The starting design is an antibody Fv set against the helices and loops of a methylated-DNA--protein-cysteine methyltransferase from an unclassified Planctomycetota bacterium.

Target: MSPGKPREKSAPELLQDIRVQRVLATVDSIPRGRVASYGQVAEEAGLPRAARFVGSTLRRFVNHSGVPWHRVLGSDGTIRVAGGTARDQAQLLRAEGVAVKNGRVRLEDCGWDPED

Starting design: VH: QVQLVQSGAEVKKPGASVKVSCKASGYTFEIYKIHWVRQAPGQGLEWMGTIWPIPGKTNYAQKFQGRVSMTRDTSTSTVYMELSSLRYEDTAVYYCARVEIYETSSGGFIISTSLDYWGQGTLVTVSS VL: QSVLTQPASVSGSPGQSITISCTGTSSDIGDYVSVSWYQQHPGKAPKLMIYEDSKRPSGVSSRFSGSKSGNTASLTISGLQAEDEADYYCFSGSYGRYYVFGGGTKLTVL

Heavy-chain W52 lies against the target helix bearing L24, A25 and D28, while heavy-chain F109 and I111 meet a largely hydrophobic patch around target F61. The light chain touches target S29, P68 and L92, among others. Numbering is sequential along each chain. All structures and binding effects come from a computer model, not from measurement. Each design is compared with the reference, the best design so far.

## Design 1

Heavy-chain K33→D + light-chain E52→R leaves predicted binding greatly diminished. The lysine forms a salt bridge with target D28, whereas the glutamate only grazes target H64. The variant has no reliable pose, but placing aspartate opposite aspartate plausibly turns attraction into repulsion.

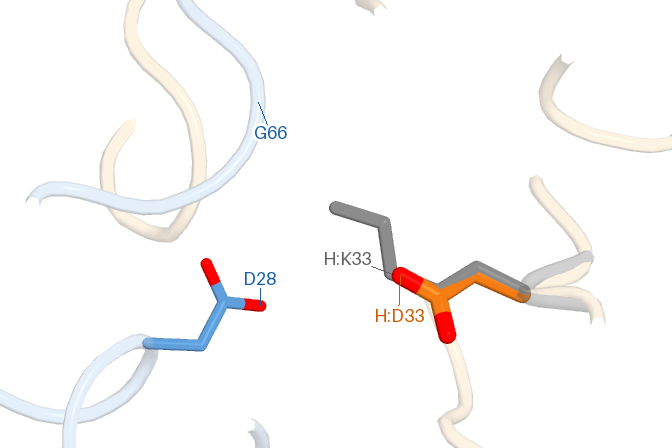
Heavy-chain K33→D, overlaid on the earlier pose, with the old side chain gray, the new one orange, and target D28 and G66 blue. Here and below, any dashes link polar atoms that lie close in one sampled model; the text goes by what most predictions agree on, which may be fewer bonds.

## Design 2

The computed verdict on heavy-chain I110→Y + I111→L is essentially unchanged binding. The tyrosine keeps target H64 and adds N63, while the leucine keeps target F61 and trades V67 for L15. One aliphatic contact seems to stand in for another, and the reference stays.

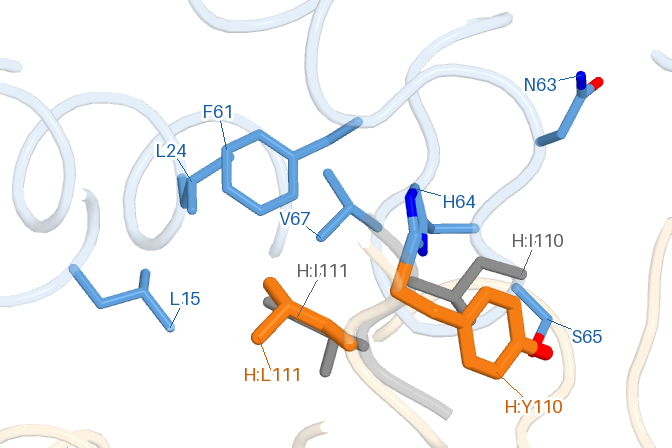
Heavy-chain I110→Y + I111→L beside target L15, F61, N63, H64 and V67.

## Design 3

For predicted binding, heavy-chain I110→L + light-chain S34→N is inconsequential. The leucine extends packing from target H64 to S65, and the asparagine turns a glancing contact into a hydrogen bond with the H64 backbone. New polar contacts may only repay the cost of displacing water. Neither substitution is kept.

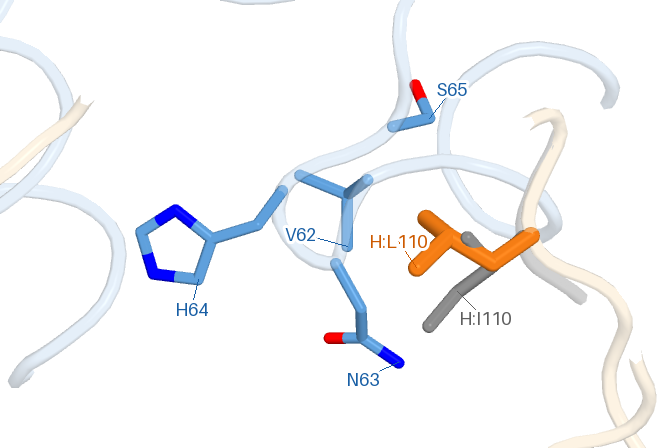
Heavy-chain I110→L beside target V62, N63, H64 and S65.

## Design 4

Against the reference, heavy-chain E103→R + I111→F loses on predicted affinity. The arginine hardly reaches the target. The phenylalanine gains target L15, L24 and a backbone bond to G66, but gives up F61. Nearby, heavy-chain F109 loses target L14 and R60, including its backbone bond, suggesting that the larger ring displaces the loop.

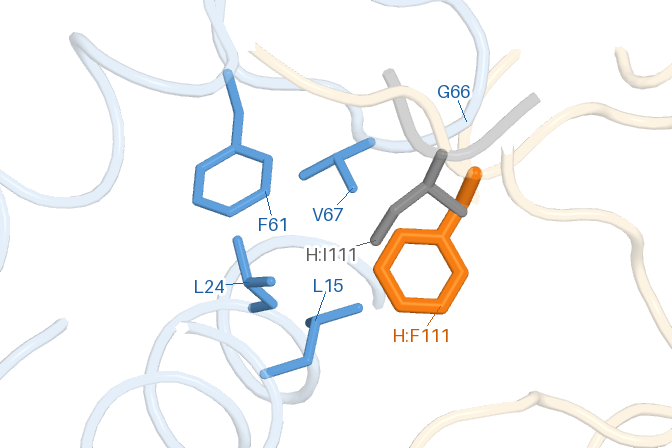
Heavy-chain I111→F among target L15, L24, F61, G66 and V67.

## Design 5

The heavy-chain K33→Y + I111→M variant is expected to bind far less strongly than the reference. No dependable pose emerges, so whether methionine preserves the packing on target F61 and V67 is unknown. Tyrosine cannot form the salt bridge to target D28, a likely cause shared with design 1, though neither design isolates it.

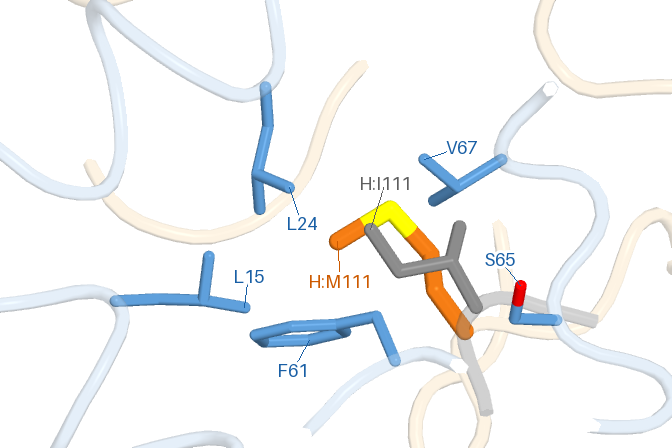
Heavy-chain I111→M with target L15, L24, F61, S65 and V67.

## Design 6

In the model, heavy-chain I54→L + light-chain Y95→N performs better than the reference. The leucine retains target I18 and Q21 and also reaches Q16. The tyrosine's contacts with target S65, P68, H70 and R71 give way to asparagine packing on R32, and heavy-chain N59 gains a hydrogen bond to target S29. Altered branching, reduced bulk or both may let the antibody settle better. Both substitutions carry forward.

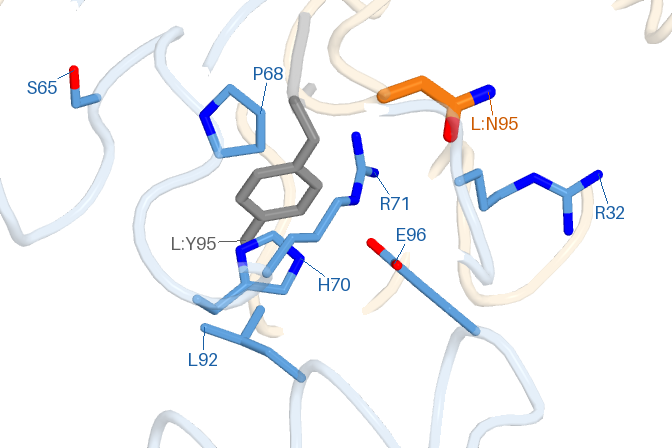
Light-chain Y95→N near target R32, S65, P68, H70 and R71.

## Design 7

With heavy-chain I31→F, predicted binding is preserved. The ring adds target P12 to the existing L15 and Q16 contacts, but heavy-chain L54 loses its packing on target Q16. Gains and losses appear to cancel, and isoleucine stays.

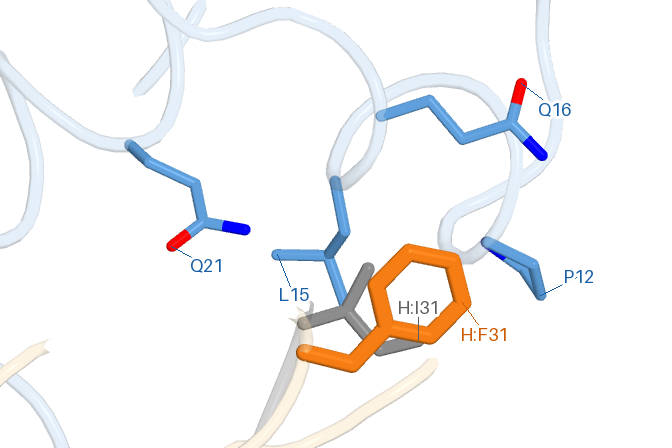
Heavy-chain I31→F beside target P12, L15, Q16 and Q21.

## Design 8

The verdict on heavy-chain I110→Y alone is little change in predicted binding. In the current reference, isoleucine merely brushes target N63 to S65. Tyrosine rests against H64 and S65, but heavy-chain F109 slips off target F61, perhaps offsetting the gain. The reference stands.

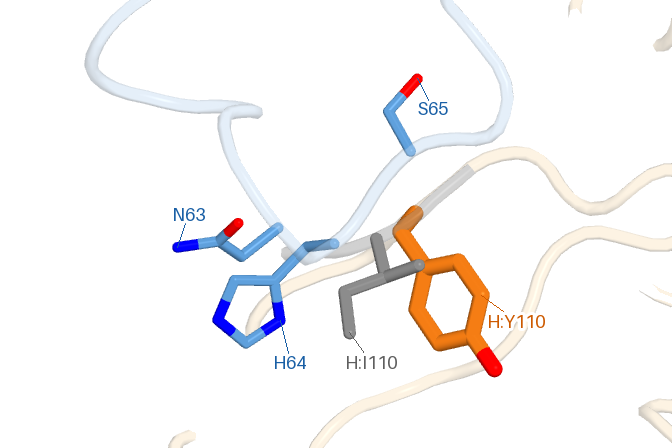
Heavy-chain I110→Y beside target N63, H64 and S65.

## Design 9

For modelled binding, heavy-chain D116→F is beneficial, and it joins the reference. Neither side chain makes steady contact with the target. Elsewhere, a hydrogen bond to target H64 passes from light-chain S34 to the backbone of light-chain Y32. The contacts do not explain the gain, although an indirect effect on the shape of CDR-H3 is possible.

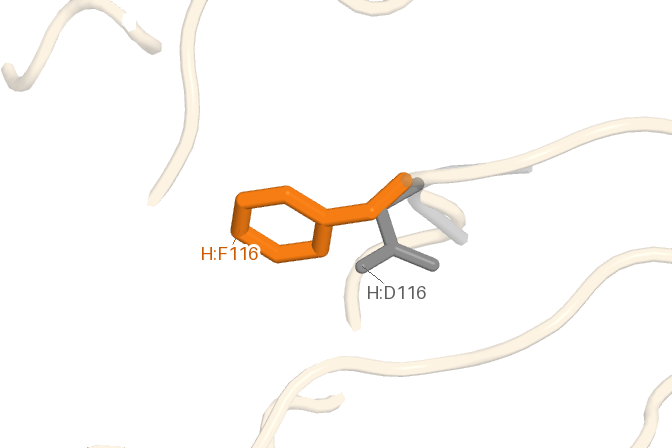
Heavy-chain D116→F, with no target residue close enough to draw.

## Design 10

Against the reference, light-chain G96→P + Y98→G wins on computed affinity. Proline exchanges the old glycine's backbone bond to target D28 for packing on S29 and P31. Removing the tyrosine forfeits its contacts with target P31 and R32, and light-chain D28 loses a salt bridge to target R32. Proline may shape the loop well enough to outweigh these losses, but the two effects are not separated. Both substitutions are kept.

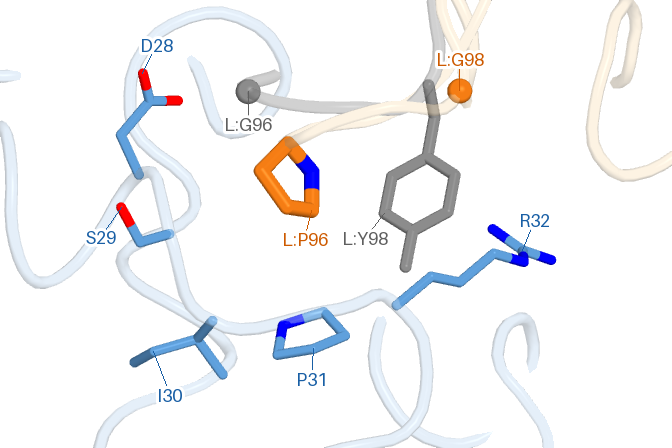
Light-chain G96→P + Y98→G along target D28 to R32.

## Design 11

The heavy-chain L54→I + light-chain N95→Y variant is predicted to bind much less strongly than the reference. This reversal of design 6 costs the leucine's contact with target Q16 and its backbone bond to Q21. The asparagine by now hydrogen-bonds to target D28, touches P68 and bonds through its backbone to R71, whereas tyrosine only lies against R32. The pair again matters, with each member's share unresolved.

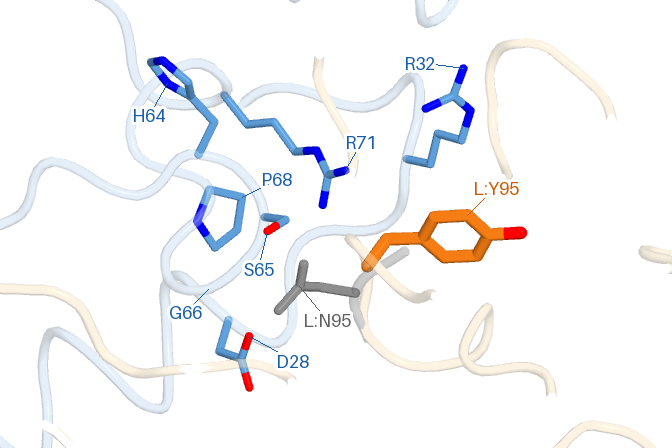
Light-chain N95→Y near target D28, R32, P68 and R71.

## Design 12

Heavy-chain F109→Y + light-chain S94→F performs worse than the reference in the model. Tyrosine adds hydrogen bonds to target R60 and the K9 backbone but loses the backbone pairing with V62. The new phenylalanine covers target G66, V67, P68 and H70, where serine offers little. Meanwhile, heavy-chain I111 and T113 and light-chain Y32 lose contacts along target N63 to S65, so the added bulk may disturb the fit to this loop.

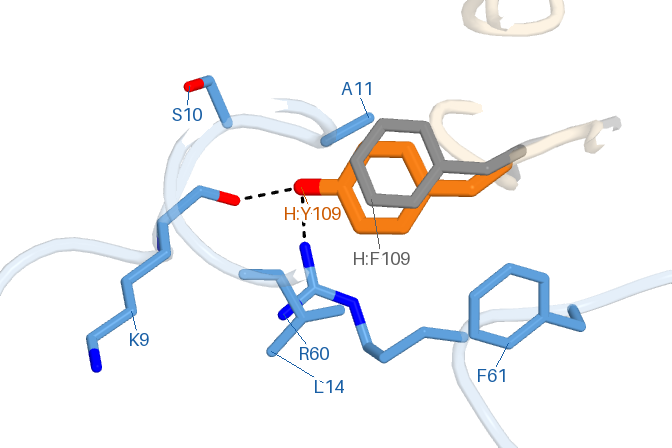
Heavy-chain F109→Y among target K9, S10, A11, L14, R60 and F61.

## Design 13

With heavy-chain L54→F + K57→F, expected binding is sharply diminished. The ring replacing leucine keeps target I18 and Q21 but loses Q16 and the backbone bond to Q21, as isoleucine does in design 11. The other ring keeps target A25 and adds T26. Heavy-chain W52 also loses target Q21, suggesting a poorer seat against the helix.

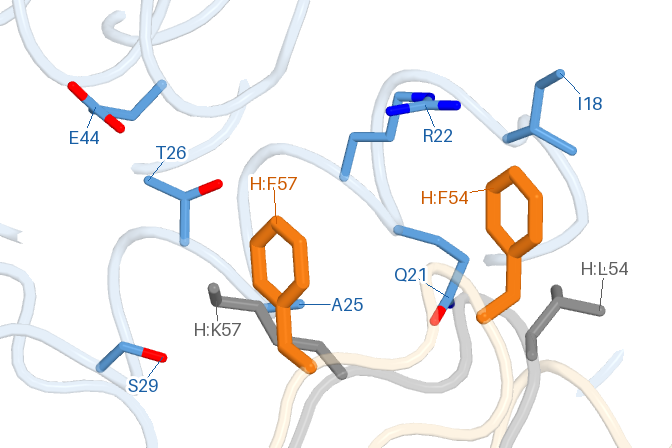
Heavy-chain L54→F + K57→F beside target I18, Q21, A25 and T26.

## Design 14

The computed verdict on light-chain P96→V is reduced binding. Proline sits against target S29 and P31, while valine only skims P31. Both are small and nonpolar, so proline's ring shape or backbone restraint probably makes the difference.

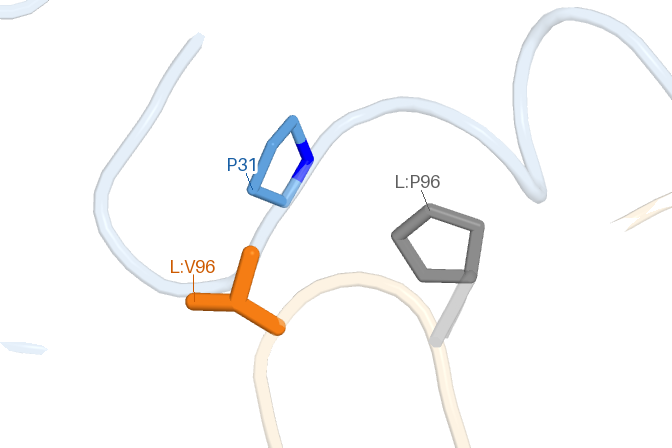
Light-chain P96→V beside target P31, with the old binder overlaid on the new pose.

## The resulting antibody

The best overall is design 10, predicted to bind far better than the start. It carries heavy-chain I54→L + D116→F and light-chain Y95→N + G96→P + Y98→G.

Final design: VH: QVQLVQSGAEVKKPGASVKVSCKASGYTFEIYKIHWVRQAPGQGLEWMGTIWPLPGKTNYAQKFQGRVSMTRDTSTSTVYMELSSLRYEDTAVYYCARVEIYETSSGGFIISTSLFYWGQGTLVTVSS VL: QSVLTQPASVSGSPGQSITISCTGTSSDIGDYVSVSWYQQHPGKAPKLMIYEDSKRPSGVSSRFSGSKSGNTASLTISGLQAEDEADYYCFSGSNPRGYVFGGGTKLTVL

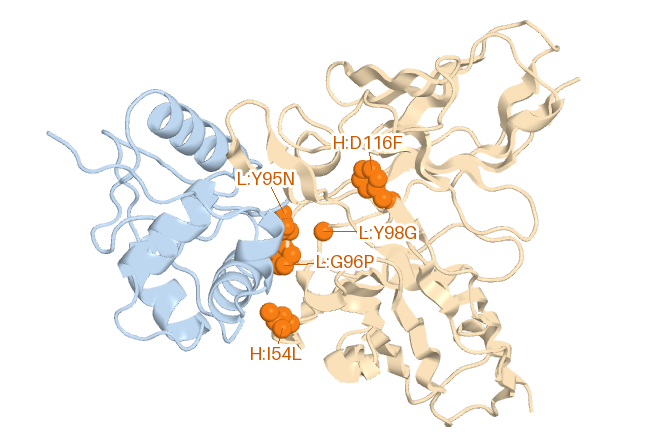
The final complex, with the target pale blue, the binder pale orange and side chains that differ from the start as orange spheres.

The predictions favor a positive charge at heavy-chain 33 facing target D28, with heavy-chain W52 alongside. Around target F61, they favor keeping heavy-chain F109, with its backbone bonds, and a branched aliphatic side chain at heavy-chain 111. Leucine at heavy-chain 54 and a small polar asparagine at light-chain 95 are favored as a pair, and proline at light-chain 96 suits target S29 and P31. Phenylalanine at heavy-chain 116 helps without steady contact, while heavy-chain 31 and 110 tolerate rings without benefit.

The models argue against removing heavy-chain K33 or light-chain P96. They also disfavor designs that add aromatic bulk at heavy-chain 54, 57 or 111 or light-chain 94 or 95, or a hydroxyl to heavy-chain F109, although that evidence comes from paired substitutions. On this target, new contacts count for little when they displace established packing and backbone bonds.